# Substitutions in a nanobody designed against a Cro/CI family regulator

The target is a Cro/CI family transcriptional regulator, or possibly one domain of it.

Target sequence: MIKCHLSRLMGDRKLKISDVAESTGINRGTITRLYKETATRVDLEVINKLCEFFDCRIEELFEFIKE

Starting nanobody (VHH) sequence: QVQLQESGGGLVQPGGSLRLSCAASGRKSDALSMGWFRQAPGKGREFVASILVINGFTDYTDSVKGRFTISRDNAKNTMYLQMNNLKPEDTATYYCARARSVSRYMRERRVDHWGQGTQVTVSS

Folding the sequences together gives this model.
């Protein structure tokens, strides 16, 4: 199972979905699906933009969890 | 090109206060955060405080919490560092900085523009 940590990264800085969407130019719906963990696909460009925005590594954004 | 200009440094007694200013000029900035670093003689440059442009969220290094306050005046495109209860160990050159990320603490390697620095000396 892949866990998306976008909500935690945003919460650490009290950022809203609108703050991230407006700052990165990523579609708000895409941010919302990642935030709510309902996304089943993500473009590599979105991953790149989020890692640059948060100044984080990809493993801080996505975690593979064995079930 | 963006330019950052610090002001407000000086000589002050222990326990005193100073207010640093950082005015930004030039092209419109795409900065996501602004902050202050400081460098004492013979030491590396260290993070002091940062503020997010988007929502005003602030961070401080532990040694200045409760004594320093970072703020921003959006209308004047100016950032401030209010430094109260100054101590000799606060003596350093203070640099204004900006970055295009929202990391928990502003990292030096992620700073894309620096000011020239302003000297703060705390001595009796």
């Amino acid at each position: 199972m892949i866990k998306c940590h976008l909500s935690r990264l945003m919460g650490d800085r009290k950022l809203k979905i609108s703050d991230v969407a407006e700052s990165t130019g990523i579609n708000r719906g895409t941010i919302t699906r990642l935030y709510k963990e309902t996304a089943t696909r993500v473009d590599l460009e979105v991953i790149n933009k989020l890692c640059e925005f948060f100044d984080c590594r990809i493993e801080e954004l996505f975690e593979f969890i064995k079930e | 090109q963006v330019q950052l200009q610090e002001s407000g440094g000086g000589l002050v007694q222990p326990g005193g206060s100073l207010r640093l200013s950082c005015a930004a000029s030039g092209r419109k900035s795409d900065a996501l955060s602004m902050g202050w670093f400081r460098q004492a003689p013979g030491k590396g440059r260290e993070f002091v405080a940062s503020i997010l442009v988007i929502n005003g969220f602030t961070d401080y290094t532990d040694s200045v919490k409760g004594r320093f306050t970072i703020s921003r005046d959006n209308a004047k495109n100016t950032m401030y560092l209010q430094m109260n209860n100054l101590k000799p160990e606060d003596t350093a050159t203070y640099y204004c900085a900006r970055a295009r990320s929202v990391s928990r603490y502003m990292r030096e390697r992620r700073v894309d523009h620096w000011g020239q620095g302003t000297q703060v000396t705390v001595s009796s």

The site on the target comprises Asp12, Arg13, Asp19, Glu22, Ser23, Glu52, Phe53 and Phe54 in helices, and Lys14, Leu15 and Asp55 in loops. The starting binder meets it through Leu32 in CDR1 and several residues in CDR2 and CDR3. Numbering is sequential along each chain, not an antibody scheme.

Every structure and outcome here reflects a computed prediction rather than a laboratory measurement. Each variant is built on and compared with the current lead, initially the starting design, and substitutions are always in the binder.

## Met54 and Ser107

The first variant has methionine in place of Ile54, a CDR2 residue resting against target Asp19, and serine in place of Arg107, a CDR3 residue salt-bridged to target Asp55. Predicted binding is essentially unchanged, and the starting design stays. Met54 additionally reaches target Leu15 and Phe53, while Ser107 only grazes Asp55 and binder Arg110 loses its bridge to target Glu52. Added nonpolar contact may offset the lost charge pairs.

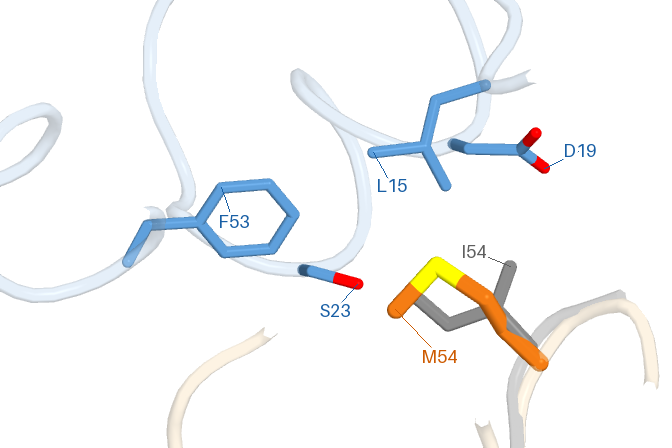
Methionine (orange) in place of Ile54 (gray), with target Leu15, Asp19, Ser23 and Phe53 in blue. Here and below, any dashes link polar atoms that lie close in one sampled model; some don't hold up in repeat predictions, and the text doesn't count them.

## Phe54 and Lys101

Phenylalanine in place of Ile54, beside target Asp19, accompanies lysine in place of Ser101, a CDR3 residue that brushes target Glu52, Phe53 and Asp55. The modelled interface deteriorates sharply. The binder cannot be placed reliably, so crowding by either larger side chain is only a possibility.

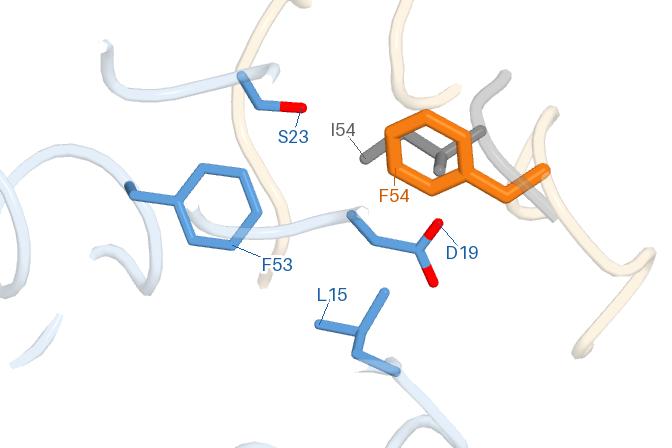
Phenylalanine in place of Ile54, with target Leu15, Asp19, Ser23 and Phe53.

## Ala54 and Tyr110

Here alanine stands in place of Ile54, next to target Asp19, and tyrosine in place of Arg110, which bridges from CDR3 to target Glu52 and Asp55. Computed binding goes down. Ala54 still touches Asp19, and Tyr110 lies against Asp55 and hydrogen-bonds to it. The smaller surface of alanine, a poorly suited aromatic ring, or both could be responsible.

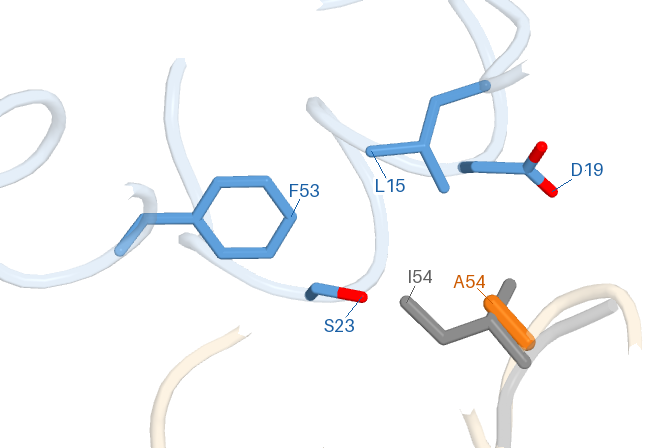
Alanine in place of Ile54, with target Leu15, Asp19, Ser23 and Phe53.

## Met102 and Asp104

This CDR3 variant carries methionine in place of Val102 and aspartate in place of Arg104. Val102 nestles against target Phe53 and Phe54, and its backbone hydrogen-bonds to target Arg13 and the Phe53 backbone; Arg104 only skims Arg13. The modelled interaction gets much weaker, leaving no trustworthy arrangement of the chains. Backbone pairing holds a residue close to its partner, so methionine may lack room, although the charge reversal at 104 could also contribute.

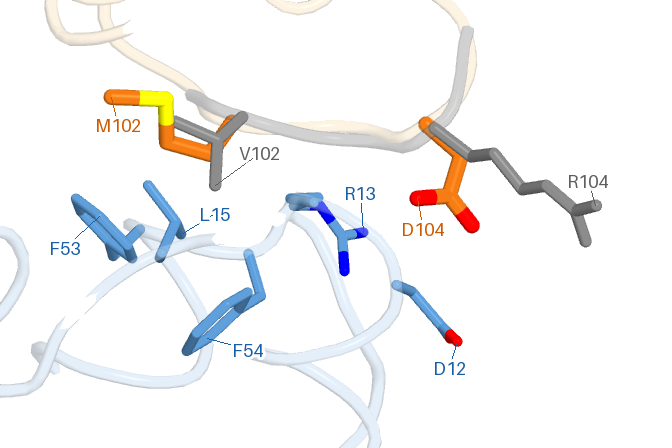
Methionine in place of Val102 and aspartate in place of Arg104, with target Asp12, Arg13, Phe53 and Phe54.

## Asp102 and His107

Aspartate in place of Val102 alters the contact with target Phe53 and Phe54, and histidine in place of Arg107 alters a salt-bridge partner of target Asp55. Predicted binding is greatly reduced. No dependable contacts emerge, but burying a carboxylate against aromatic rings is generally costly and offers a plausible explanation.

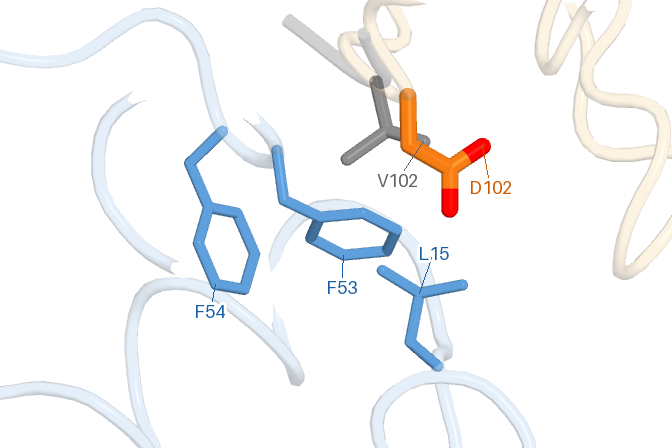
Aspartate in place of Val102, laid onto the earlier design's pose, with target Leu15, Phe53 and Phe54.

## Leu54 and Leu107

Leucine appears both in place of Ile54, which touches target Asp19, and in place of Arg107, which pairs with target Asp55. The modelled interaction gets weaker. Leu54 trades Asp19 for target Leu15 and Phe53, Leu107 scarcely reaches Asp55, and binder Arg110 loses its bridge to target Glu52. The Met54 variant loses the same bridges but keeps the Asp19 contact, which may account for the difference.

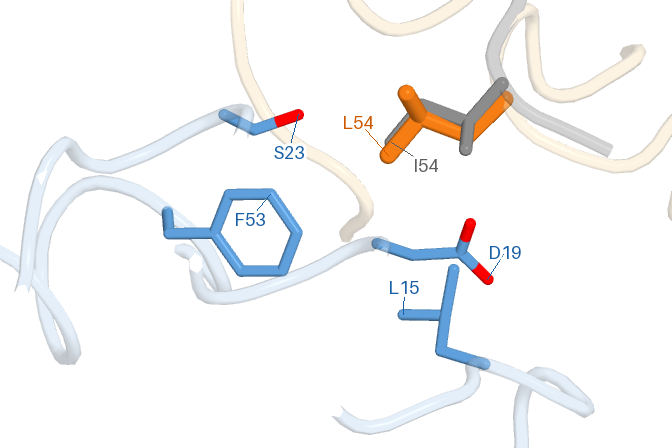
Leucine in place of Ile54, with target Leu15, Asp19, Ser23 and Phe53.

## Tyr55 and Gln104

Tyrosine in place of Asn55 changes a CDR2 residue that hydrogen-bonds to the backbone of target Arg13 and Lys14. With it comes glutamine in place of Arg104, which lightly touches Arg13. Computed binding goes down steeply, and the binder's position becomes uncertain. A bulky ring probably cannot reproduce the short amide's hydrogen bonds, though the two substitutions are not separated.

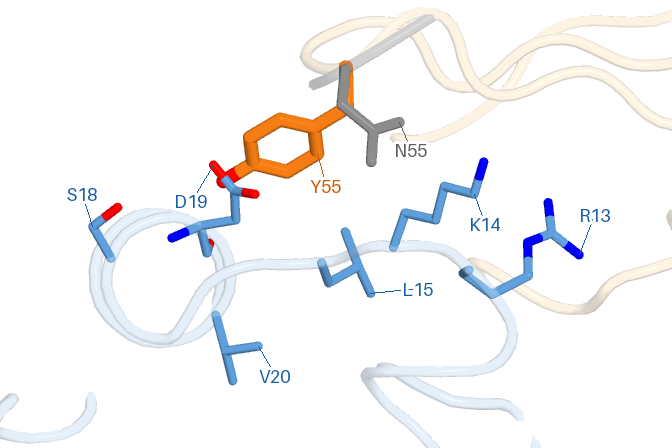
Tyrosine in place of Asn55, laid onto the earlier design's pose, with target Arg13, Lys14, Leu15 and Asp19.

## Leu57 and Ala103

This variant has leucine in place of Phe57, which lies along target Arg13 and Lys14 from CDR2, and alanine in place of Ser103, which meets target Asp55 from CDR3. The modelled interface improves, making this the current lead. Both residues keep those contacts, and the Ala103 backbone gains a hydrogen bond to Arg13. Binder Ile54 and Arg104 now settle against target Leu15 and Arg13, respectively. Smaller side chains may let both loops sit closer, but neither substitution can be credited alone.

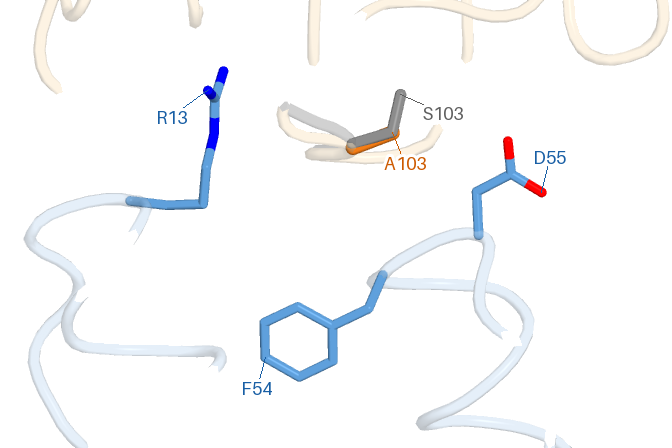
Alanine in place of Ser103, with target Arg13, Phe54 and Asp55.

## His32 and Gly101

Histidine in place of Leu32, which contacts target Phe53, is paired with glycine in place of Ser101, at the fringe of target Glu52, Phe53 and Asp55. Predicted binding is reduced. His32 keeps the Phe53 contact, while Gly101 no longer reaches Asp55. Target Arg13 loses its contact with binder Leu52 and its salt bridge with binder Asp59 but meets binder Val102, and binder Arg104 bonds to the target Asp12 backbone. Glycine's flexibility may unsettle CDR3.

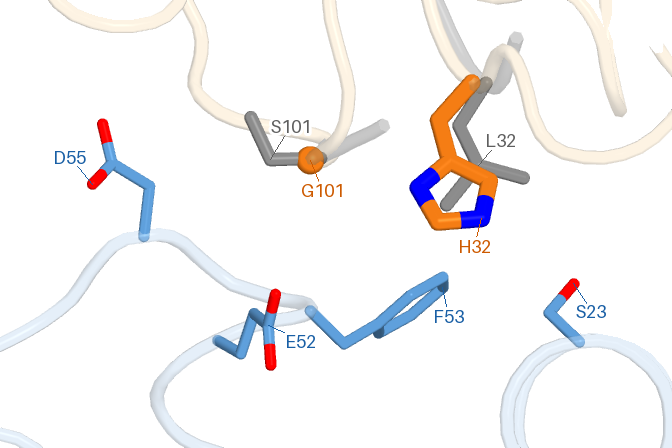
Histidine in place of Leu32 and glycine in place of Ser101, with target Ser23, Glu52, Phe53 and Asp55.

## Ile52 and Asn107

The substitutions are isoleucine in place of Leu52, a CDR2 neighbor of target Arg13, and asparagine in place of Arg107, which bridges to target Asp55. Computed binding holds about level, and the current lead stays. Ile52 keeps its contact, but Asn107 hardly meets Asp55 and binder Asp59 loses its bridge. New contacts from binder Val102 to target Arg13 and from binder Arg104 to the target Asp12 backbone may compensate.

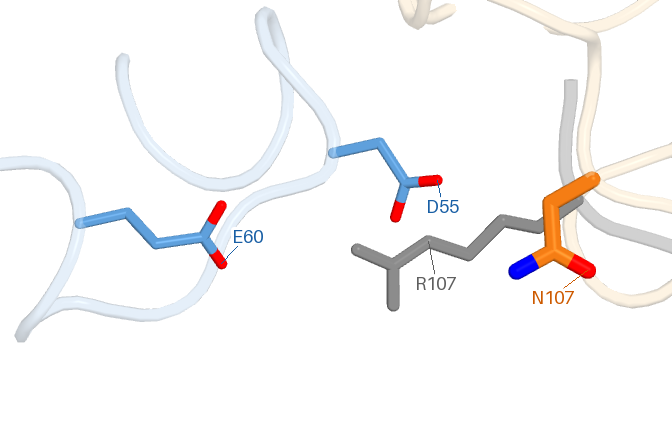
Asparagine in place of Arg107, with target Asp55 and Glu60.

## Gly101 and Asn107

Glycine in place of Ser101, with its faint contacts around target Phe53, now joins asparagine in place of Arg107, the partner of target Asp55. The modelled interface deteriorates. Both new residues make only marginal contact. Target Arg13 loses binder Leu52 and Asp59 while gaining Val102, and binder Ile54 reaches Phe53. Glycine features in two setbacks with different partners, suggesting that Ser101 helps shape the loop.

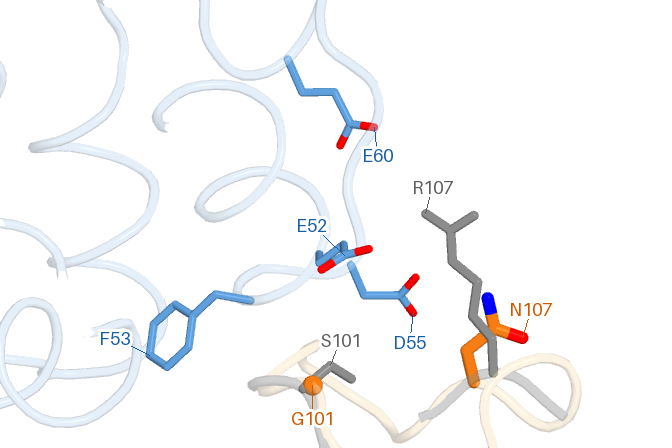
Glycine in place of Ser101 and asparagine in place of Arg107, with target Glu52, Phe53, Asp55 and Glu60.

## Gln52 and Asp103

Glutamine goes in place of Leu52, which flanks target Arg13, and aspartate in place of Ala103, which touches target Asp55 and bonds through its backbone to Arg13. The modelled interaction gets far weaker. Gln52 hydrogen-bonds to the Arg13 backbone, but Arg13 loses its interactions with binder residues 59, 103 and 104. Asp103 sits close to the negative charge of target Asp55, making repulsion a likely contributor.

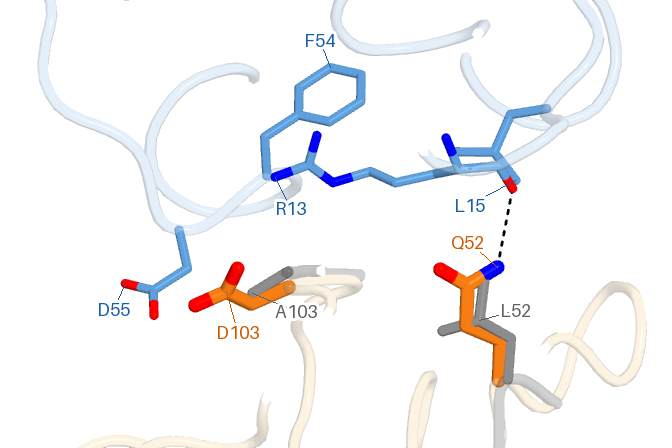
Aspartate in place of Ala103 and glutamine in place of Leu52, with target Arg13, Leu15, Phe54 and Asp55.

## Gln52 and Gln55

This variant has glutamine both in place of Leu52, beside target Arg13, and in place of Asn55, which bonds to the backbone of target Arg13 and Lys14. Predicted binding is severely reduced. Gln52 finds no stable contact, Gln55 keeps only the Arg13 bond, and binder Asp59 loses its bridge. An extra methylene may misplace the amide at 55, while position 52 gives up a nonpolar contact.

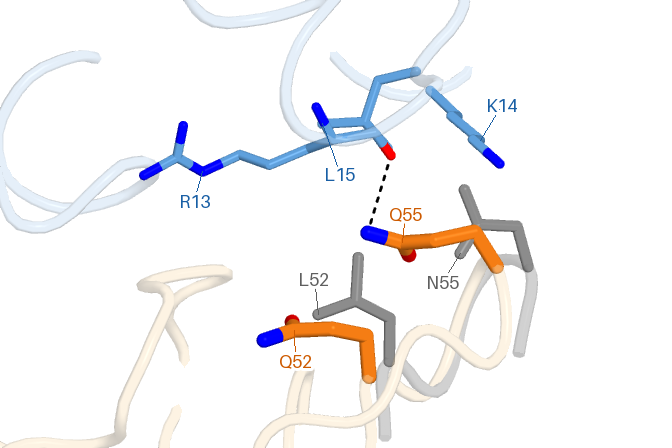
Glutamine in place of both Asn55 and Leu52, with target Arg13, Lys14 and Leu15.

## Tyr107 and Tyr110

Tyrosine stands in place of both Arg107 and Arg110, which form salt bridges with target Asp55 and, for Arg110, target Glu52. Computed binding goes down markedly. Tyr110 hydrogen-bonds to Asp55, Tyr107 only grazes it, and binder Ile54 gains contact with target Phe53. Removing both positive charges probably leaves this acidic patch poorly matched, and the rings may also fit badly.

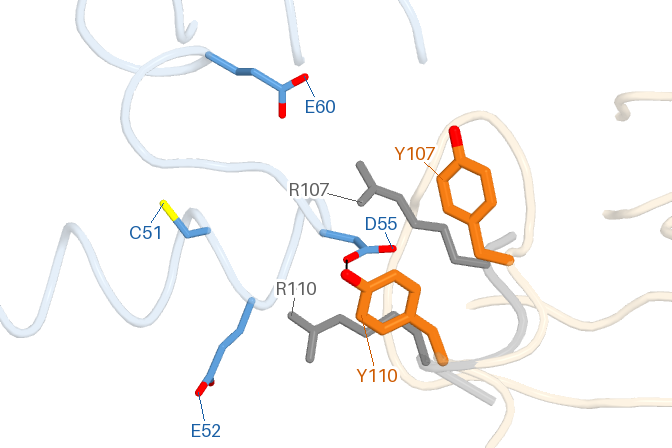
Tyrosine in place of both Arg110 and Arg107, with target Cys51, Glu52, Asp55 and Glu60.

## His103 and Tyr104

Histidine in place of Ala103, next to target Asp55, comes with tyrosine in place of Arg104, which leans on target Arg13. Both original residues also hydrogen-bond to Arg13 through their backbones. The modelled interface deteriorates greatly. The new residues keep the same neighbors, but both backbone bonds disappear, as does the bridge from binder Asp59. Bulky rings may push this stretch of CDR3 out of alignment.

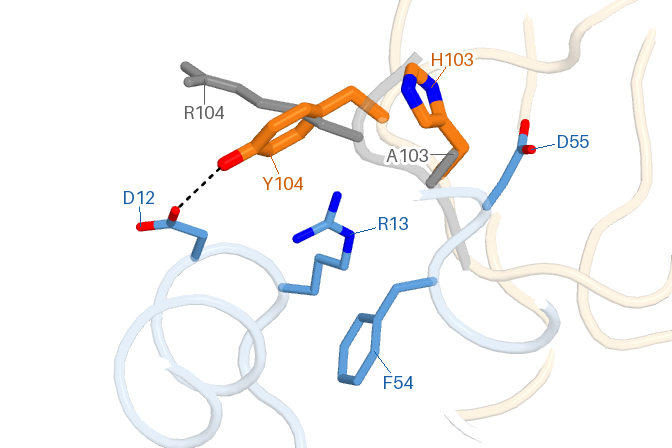
Histidine in place of Ala103 and tyrosine in place of Arg104, with target Asp12, Arg13, Phe54 and Asp55.

## Asp57 and Asn110

Aspartate in place of Leu57, which lies along target Arg13 and Lys14, is combined with asparagine in place of Arg110, which bridges to target Glu52 and Asp55. Predicted binding is improved, and both substitutions enter the current lead. Asp57 forms salt bridges with Arg13 and Lys14, Asn110 hydrogen-bonds to Asp55, and binder Arg104 bonds to the target Asp12 backbone. The new charge pairs plausibly outweigh the loss of the Arg110 bridges and of contacts from binder Ile54 and Ala103 to target Leu15 and Asp55, respectively. Neither substitution is tested alone.

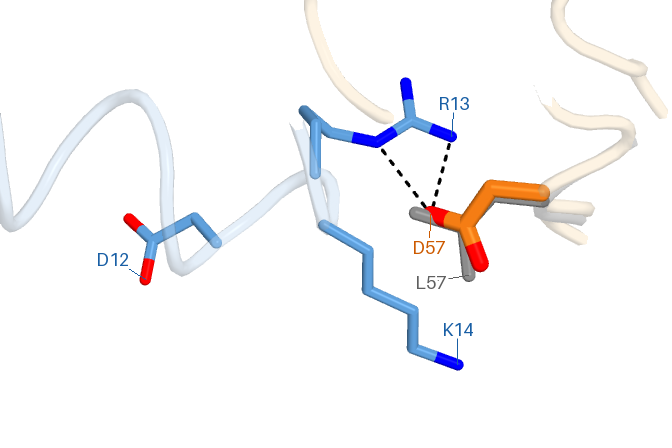
Aspartate in place of Leu57, with target Asp12, Arg13 and Lys14.

## Val52 and Leu102

Here valine is in place of Leu52, adjoining target Arg13, and leucine in place of Val102, which sits against target Phe53 and Phe54 with its backbone bonded to the target. The modelled interaction gets much weaker, and no reliable complex results. As with the other substitutions at 102, the fit may depend on valine's compact, branched shape, although shortening residue 52 could matter too.

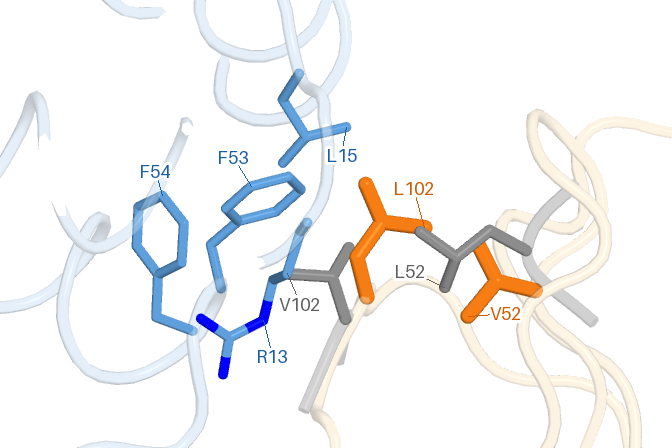
Leucine in place of Val102 and valine in place of Leu52, with target Arg13, Leu15, Phe53 and Phe54.

## His32 and Ile52

Histidine in place of Leu32, which touches target Phe53, is joined by isoleucine in place of Leu52, which touches target Arg13. Computed binding goes up, and the variant becomes the current lead. Both contacts persist, His32 also reaches target Ser23, and binder Arg104 gains a salt bridge with target Asp12. These gains may outweigh the lost bonds from binder Asp59 and Ala103 to Arg13 and from binder Arg107 to the target Asp55 backbone. Each substitution appears earlier without an overall gain, so its partners or background apparently matter.

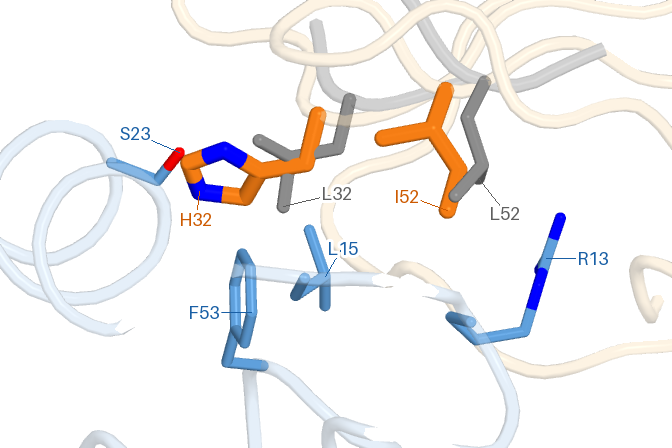
Histidine in place of Leu32 and isoleucine in place of Leu52, with target Arg13, Leu15, Ser23 and Phe53.

## The resulting design and the target's preferences

The best design overall carries His32, Ile52, Asp57, Ala103 and Asn110. Its predicted binding is greatly improved over the start, and its interface is modelled with confidence.

Final sequence: QVQLQESGGGLVQPGGSLRLSCAASGRKSDAHSMGWFRQAPGKGREFVASIIVINGDTDYTDSVKGRFTISRDNAKNTMYLQMNNLKPEDTATYYCARARSVARYMRERNVDHWGQGTQVTVSS

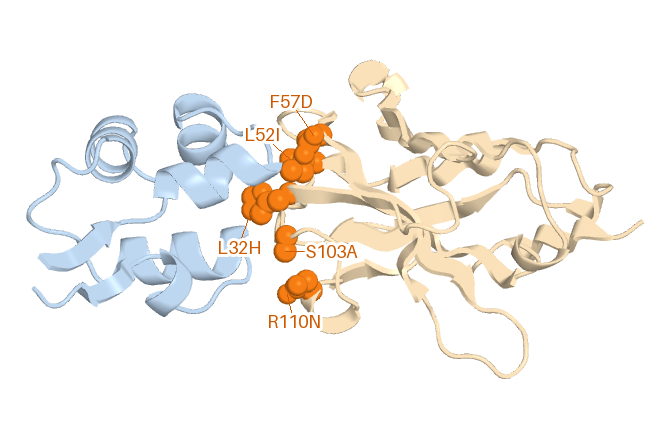
The whole final complex, with the target pale blue, the binder pale orange and side chains that differ from the start as orange spheres.

The predictions favor keeping two binder residues that bond to the target's backbone. Val102 does so while fitting against target Phe53 and Phe54, and Asn55 offers a short amide to target Arg13 and Lys14. Every variant that replaces either fares far worse, though always with a second substitution present.

Around these, the predictions favor matched charges: Asp57 facing target Arg13 and Lys14, Arg104 facing target Asp12, and Arg109 with polar Asn110 facing target Asp55. They also favor leucine or isoleucine at binder position 52, isoleucine or methionine at 54, and a small residue at 103. Histidine at 32, alongside Ile52, suits target Ser23 and Phe53.

With the same caution about paired substitutions, the predictions disfavor glycine or lysine at binder position 101, an acidic or bulky residue at 103, glutamine at 52, tyrosine at 110 and replacement of Arg104. Either Arg107 or Arg110 can be given up in a suitable context, but exchanging both for tyrosine is best avoided.